Design review of a minibinder against a CheY-like chemotaxis protein

The target was a CheY-like chemotaxis protein from Catenuloplanes, or possibly one domain of it: MATIVIADDDPDAADLVAYAFEGAGHSVRTVLDGASALRLITQLQPDIAVLDQNMPRMTGSEVASAVRAHSPVLTTRILMITGRSERTMTAPVDRFLSKPVTPRQLTLVVADMLQDPAPGGTAADSPRKEHDDDVR

The starting design was a minibinder of 77 residues: MDIVEEFREIFKGLPVDVEEMVEVIKELDDEDREKLAFVLNFIREKKPPPEKKLRLLEFLIREFPPLREKLEELREQ

The two are predicted to dock like this:
Amino acid sequence: MATIVIADDDPDAADLVAYAFEGAGHSVRTVLDGASALRLITQLQPDIAVLDQNMPRMTGSEVASAVRAHSPVLTTRILMITGRSERTMTAPVDRFLSKPVTPRQLTLVVADMLQDPAPGGTAADSPRKEHDDDVR
Amino acid sequence: MDIVEEFREIFKGLPVDVEEMVEVIKELDDEDREKLAFVLNFIREKKPPPEKKLRLLEFLIREFPPLREKLEELREQ
């Protein structure tokens, strides 16, 4: 069981994502913008923050950067959910998922993140660039 | 319970063209039916007020293009 903060400016999306994580046995809080997300992450110090990239005022990337600026105190692991971006995004997050995401994908990725050692990750997990595949 | 019957029960008495939606639901593939079932399970468990049931239906239509496209196709008949 983990404490999860979900940040998504669509309240119905947030409720469904929360429902998926609650079904997996997690304690969930939701916020509807990036500024609220940063404040809640700072106050609650959740195990996981699930951030939508496209939020008003502060994007998911900006929230992630701000959380890392408060390190080492905040050890929250960050899952970023992005739209259909083809370009490589670099952000100080532990995992990326591209929309559309399913409840099963979300719960599996978070379960995997929780099994990793020490929060704060070894590196931001960016999507593989299209030309940087290992030719084998 | 059949997903069509569950949909009818949840939206019974609400301002939703239930028969139109049932026609679309019958044409969904297994993956899209699973997504719908997840939302219906949320509604059955959380028992949200009627207005939120309607918003969740609108969210489902918006977020799952095959559902939206089938609904638009039906309405153009």

The site centred on a helical face of the target bearing Ala13, Leu16, Tyr19 and Ala20, with Pro103 nearby and the acidic Asp10, Asp12, Asp15 and Glu22 around it. From binder helix 3, Phe38, Val39 and Phe42 covered the hydrophobic patch, while Glu45 and Lys46 met target Tyr19. Binder helix 4 added Leu56 and Phe59, and its Lys52, Arg55 and Arg62 paired with the aspartates.

Every structure and binding outcome described here was predicted by computation, and none was measured. Each trial mutated the best binder so far, called the reference, and was judged against it.

Trial 1 changed glutamate 45 to leucine and lysine 52 to threonine, and computed binding went down sharply. Binder Glu45 had hydrogen-bonded to target Tyr19, and binder Lys52 had formed salt bridges with target Asp12 and Asp15. The variant could not be placed reliably on the target. Neither new side chain could reproduce those bonds, so either mutation may have been responsible.

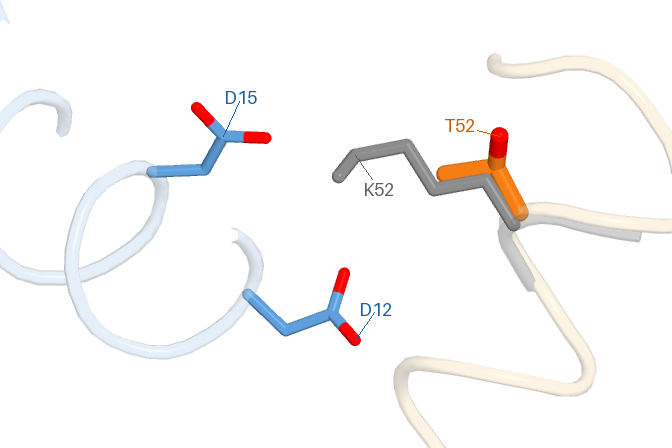
Lysine 52 to threonine is overlaid on the reference pose, with the old side chain gray, the new one orange, and target Asp12 and Asp15 blue. Dashes in these pictures mark polar contacts in a single prediction; the text follows the consensus of the predictions, so the two can differ.

Trial 2, phenylalanine 38 to asparagine, was predicted to be severely damaging. The ring had rested against target Leu16, Tyr19, Ala20 and Pro103, and without it no dependable complex emerged. A small polar amide probably could not cover this broad, mostly hydrophobic surface.

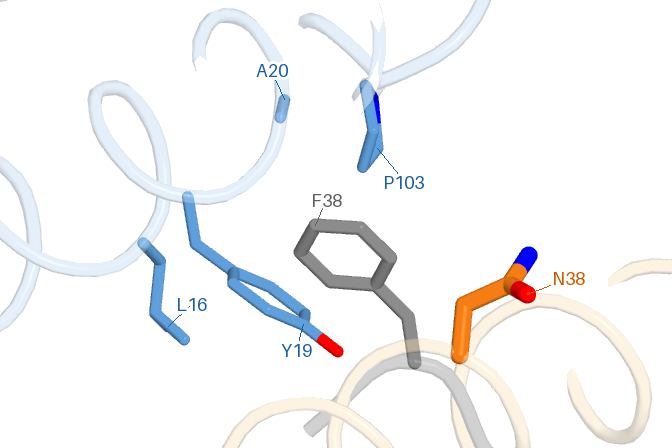
Phenylalanine 38 to asparagine is overlaid on the reference pose beside target Leu16, Tyr19, Ala20 and Pro103.

Trial 3 combined lysine 52 to arginine with phenylalanine 59 to tyrosine, and the pair was predicted to be tolerated. Binder Arg52 kept the salt bridges to target Asp12 and Asp15, while binder Tyr59 stayed against target Ala13 and Leu16 but left Asp10. Elsewhere, binder Lys35 gained contact with target Thr102, and binder Lys46 lost its bridge to target Glu22. With no net gain, neither mutation was kept.

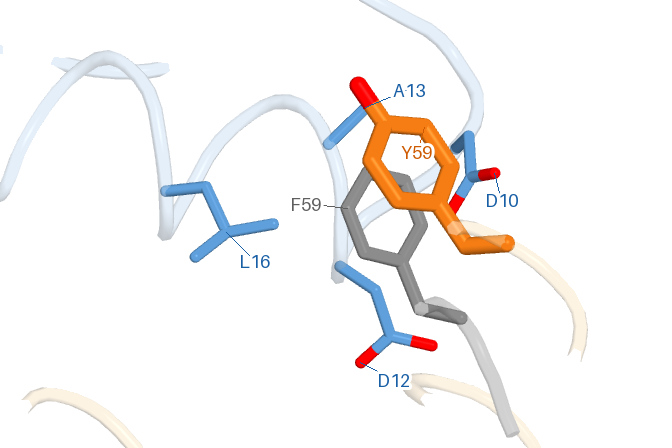
Phenylalanine 59 to tyrosine is shown with target Asp10, Asp12, Ala13 and Leu16.

In trial 4, arginine 55 to isoleucine sent computed binding far down. The arginine had formed a salt bridge with target Asp12, and the variant had no trustworthy binding mode. Isoleucine could not pair with a carboxylate, which suggested that this charge pair mattered.

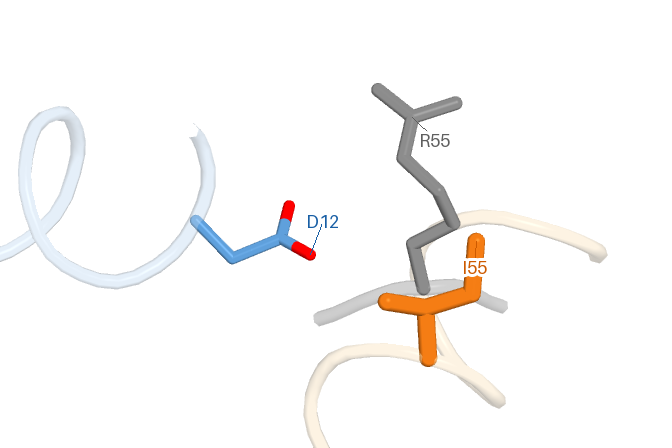
Arginine 55 to isoleucine is shown with target Asp12.

Trial 5 changed aspartate 2 to serine, and computed binding went up. Neither side chain at this binder loop position touched the target consistently. Binder Arg55 gained close packing against target Asp12, but the contacts did not explain how the mutation helped. The Ser2 variant became the reference.

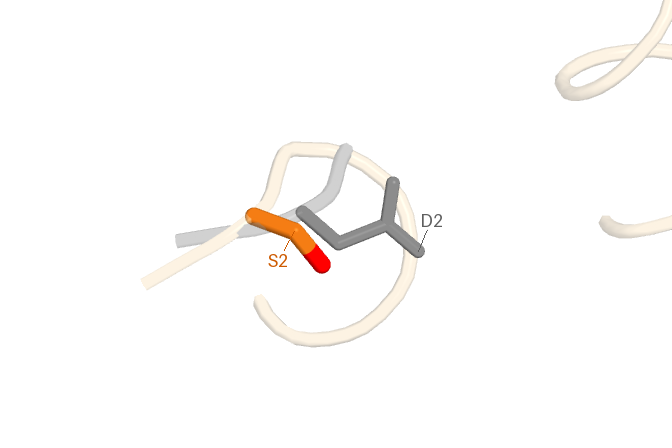
Aspartate 2 to serine is shown, with no target residue close enough to draw.

Trial 6 tested lysine 52 to arginine alone and left computed binding about level. The salt bridges to target Asp12 and Asp15 persisted, although binder Arg55 lost its packing against target Asp12, and binder Leu56 lost contact with target Leu16. Either positive side chain appeared to serve, and the reference retained Lys52.

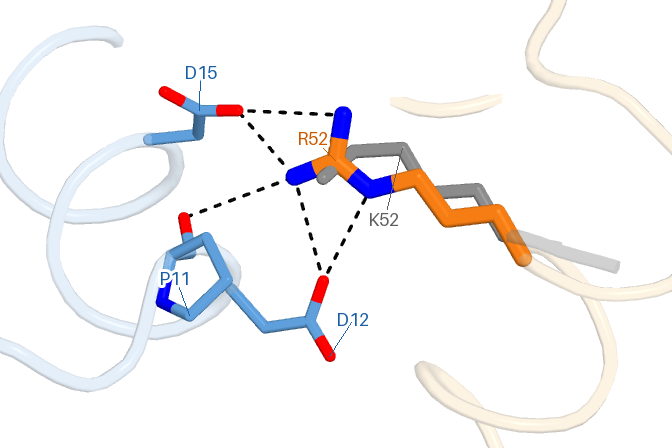
Lysine 52 to arginine is shown with target Pro11, Asp12 and Asp15.

Trial 7 paired phenylalanine 38 to valine with phenylalanine 42 to glutamine, and computed binding fell steeply. Both rings had lain against target Leu16 and Tyr19, the first also reaching Ala20 and Pro103 and the second Asp15. The variant's position on the target was uncertain. Lost aromatic cover was the likely cause, though the two mutations could not be separated.

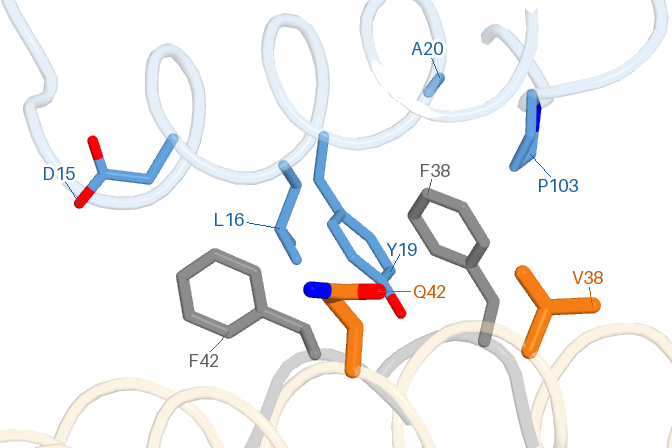
Phenylalanine 38 to valine and phenylalanine 42 to glutamine are overlaid on the reference pose beside target Asp15, Leu16, Tyr19, Ala20 and Pro103.

In trial 8, lysine 46 to methionine and leucine 56 to isoleucine were together predicted to be highly damaging. Binder Lys46 had touched target Tyr19 and bridged to Glu22, while binder Leu56 had sat against target Asp12 and Leu16. No reliable complex was obtained. Methionine removed a charge and isoleucine altered a hydrophobic shape, and either could have contributed.

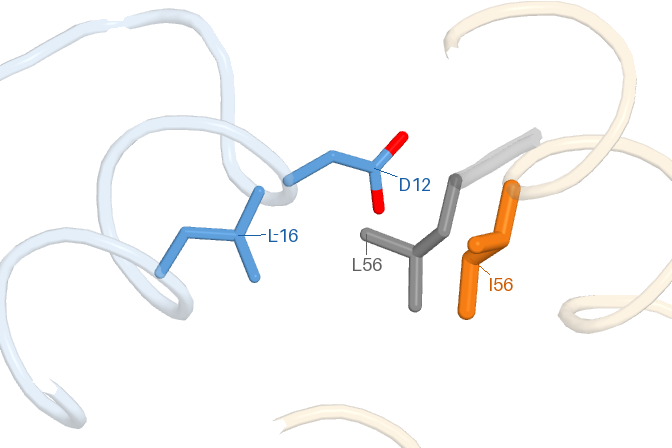
Leucine 56 to isoleucine is overlaid on the reference pose beside target Asp12 and Leu16.

Trial 9 changed phenylalanine 59 to leucine and arginine 62 to histidine, with computed binding essentially unchanged. Binder Phe59 had met target Ala13 and Leu16, whereas the leucine met Asp12 and Ala13. Binder Arg62 had only grazed target Asp10 in this reference, and the histidine made no lasting contact. Both positions seemed permissive, but neither mutation was carried forward.

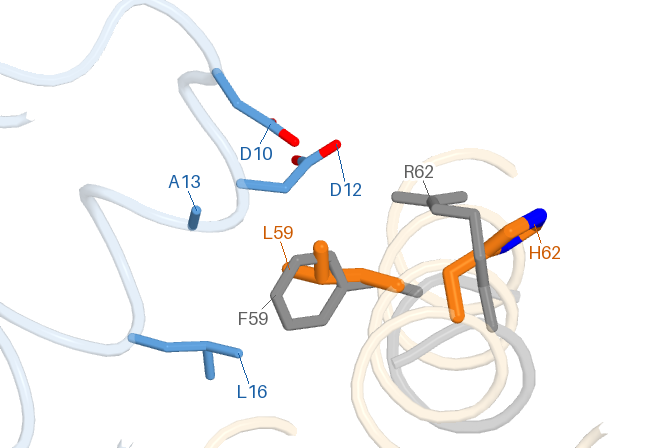
Phenylalanine 59 to leucine and arginine 62 to histidine are shown with target Asp10, Asp12, Ala13 and Leu16.

Trial 10 made the leucine 56 to isoleucine mutation alone, and computed binding went down. Leucine had fitted against target Asp12 and Leu16, but isoleucine only brushed Asp12, and binder Val39 also lost contact with target Leu16. Branching nearer the backbone probably fitted this helical position less well. The drop was smaller than in trial 8, suggesting that binder Met46 had added to the damage there.

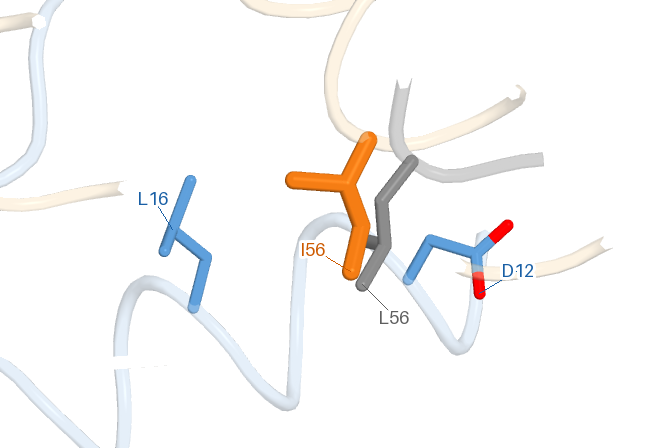
Leucine 56 to isoleucine is shown with target Asp12 and Leu16.

Trial 11, valine 39 to methionine with phenylalanine 42 to isoleucine, brought a large fall in computed binding. Both original residues had contacted target Leu16, and the ring had also covered Asp15 and Tyr19. The prediction gave no convincing arrangement for the variant. Crowding by methionine, loss of the ring, or both might have spoiled the fit.

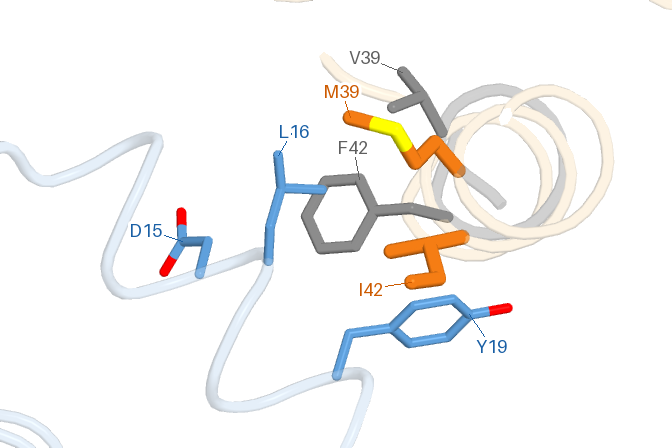
Valine 39 to methionine and phenylalanine 42 to isoleucine are overlaid on the reference pose beside target Asp15, Leu16 and Tyr19.

In trial 12, lysine 46 to phenylalanine was predicted to be damaging. The ring preserved contact with target Tyr19 but gave up the salt bridge to target Glu22. A positive charge therefore seemed useful here, consistent with trial 8, although that bridge had disappeared in trial 3 without a net cost.

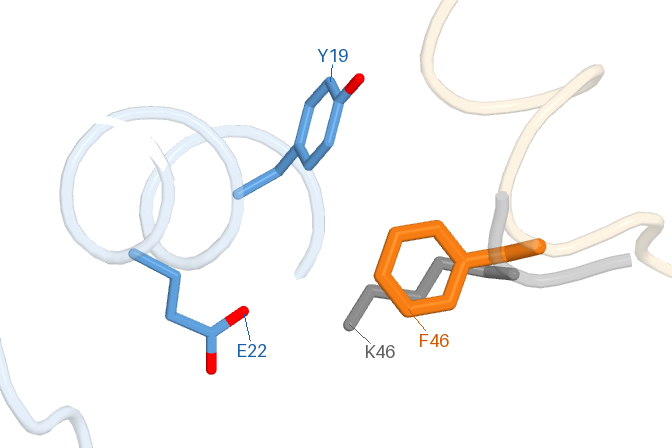
Lysine 46 to phenylalanine is shown with target Tyr19 and Glu22.

Trial 13 paired leucine 36 to valine with leucine 67 to isoleucine, and computed binding rose. These positions, in binder helices 3 and 5, had no persistent contact with the target before or after, so the contacts offered no explanation. Both mutations entered the reference, their separate effects unknown.

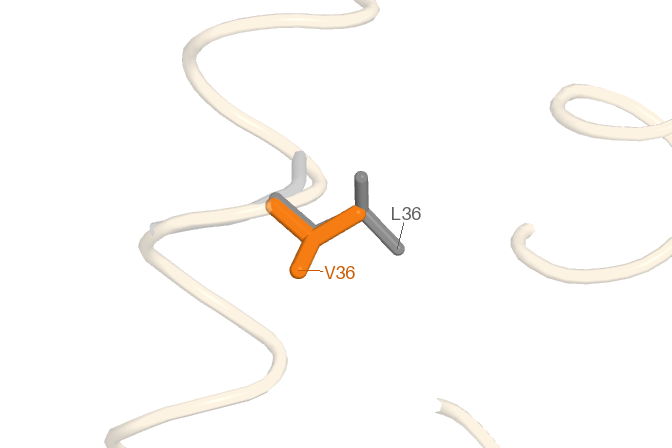
Leucine 36 to valine is shown, with no target residue near enough to draw.

Trial 14 changed phenylalanine 42 to aspartate and phenylalanine 59 to leucine, and computed binding went far down. Binder Phe42 had covered target Asp15, Leu16 and Tyr19, and binder Phe59 had met target Ala13 and Leu16. The variant could not be positioned with confidence. Since Leu59 had been tolerated in the binder of trial 9, suspicion fell on the aspartate, which removed a ring and brought negative charge toward target Asp15.

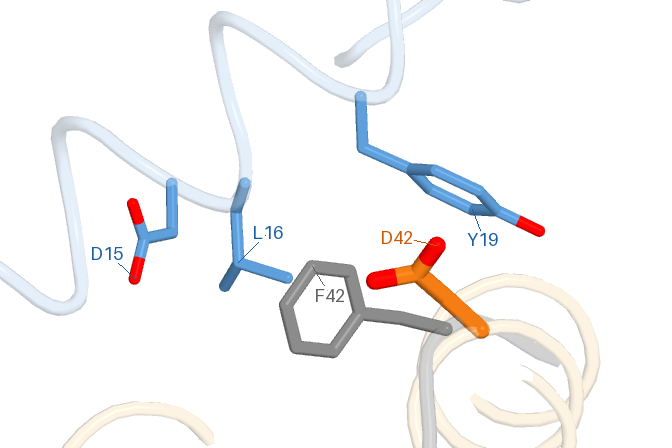
Phenylalanine 42 to aspartate is overlaid on the reference pose beside target Asp15, Leu16 and Tyr19.

In trial 15, lysine 35 to valine and phenylalanine 38 to histidine were together predicted to be advantageous. Valine settled against target Thr102, which lysine had only skimmed. Histidine retained the ring contacts with target Leu16, Tyr19, Ala20 and Pro103 and added a hydrogen bond to the Leu16 backbone. Binder Phe59 and Pro65 also gained contact with target Asp10 and Pro100, respectively. Closer packing and the new bond may both have helped, and the two mutations joined the reference.

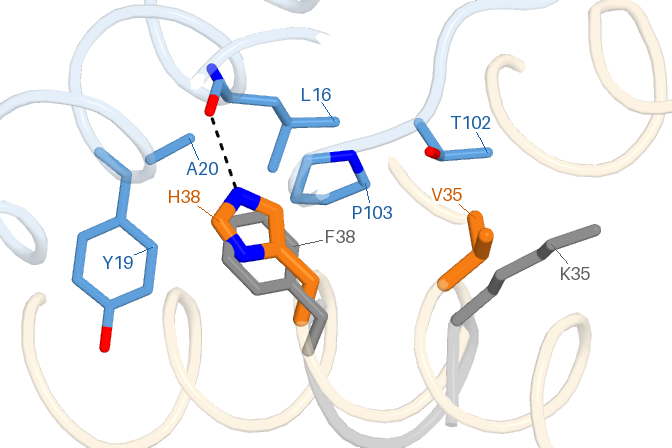
Lysine 35 to valine and phenylalanine 38 to histidine are shown with target Leu16, Tyr19, Ala20, Thr102 and Pro103.

Trial 16 combined valine 35 to phenylalanine with phenylalanine 42 to leucine, and computed binding dropped heavily. The valine had touched target Thr102, and the original ring had spanned target Asp15, Leu16 and Tyr19. The variant yielded no credible complex. Too much bulk at binder position 35 and too little flat surface at 42 were both plausible causes.

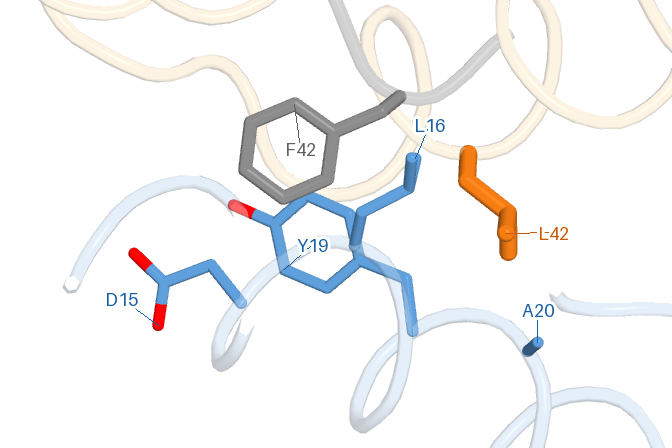
Phenylalanine 42 to leucine is shown with target Asp15, Leu16, Tyr19 and Ala20.

Trial 17, histidine 38 to tryptophan, was predicted to be tolerated. Tryptophan kept histidine's contacts, including the hydrogen bond to the target Leu16 backbone, and reached target Leu106. However, binder Phe59 and Pro65 lost touch with target Asp10 and Pro100, perhaps offsetting that gain. The reference kept His38.

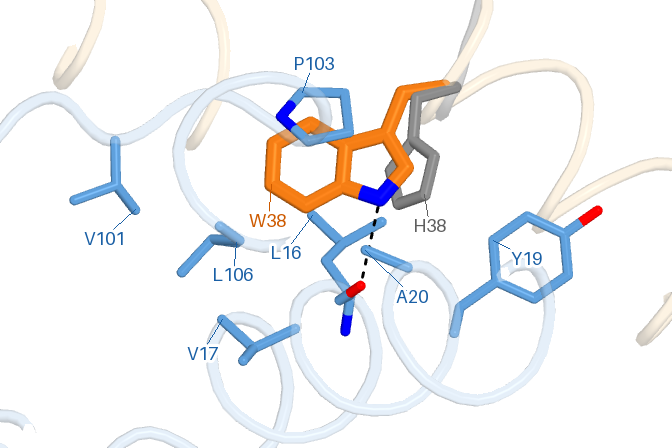
Histidine 38 to tryptophan is shown with target residues including Leu16, Tyr19, Ala20, Pro103 and Leu106.

The best design overall came from trial 15 and carried Ser2, Val35, Val36, His38 and Ile67: MSIVEEFREIFKGLPVDVEEMVEVIKELDDEDREVVAHVLNFIREKKPPPEKKLRLLEFLIREFPPIREKLEELREQ

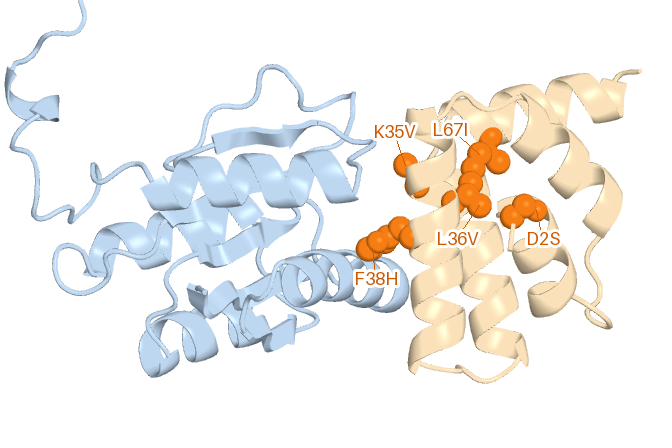
The final complex is shown with the target pale blue, the binder pale orange, and the side chains that differ from the start as orange spheres.

Its computed binding was far above that of the starting design, and its interface was predicted with confidence. That interface also included a salt bridge from binder Glu34 to target Arg104 and a hydrogen bond from the backbone of binder Asn41 to target Tyr19.

Overall, the predictions favored a binder that covered target Leu16 and Tyr19 with rings and met the surrounding acids with positive charge. Binder position 38 suited an aromatic side chain, whether phenylalanine, histidine or tryptophan, and the last two could also hydrogen-bond to the target backbone. The gain with His38 came together with Val35. Every replacement of binder Phe42 was predicted to be very damaging, although each came with a second mutation. Leucine was preferred to isoleucine at 56, and binder Val39 and Glu45 looked worth keeping, though neither was tested alone. Positions 59 and 62 were more forgiving, and positions outside the interface also offered gains.

For charge, the predictions favored binder Arg55 facing target Asp12, lysine or arginine at 52 facing target Asp12 and Asp15, and lysine at 46 facing target Glu22. They argued against making those positions neutral, placing an acid near the target's aspartates, or giving up the rings at binder positions 38 and 42.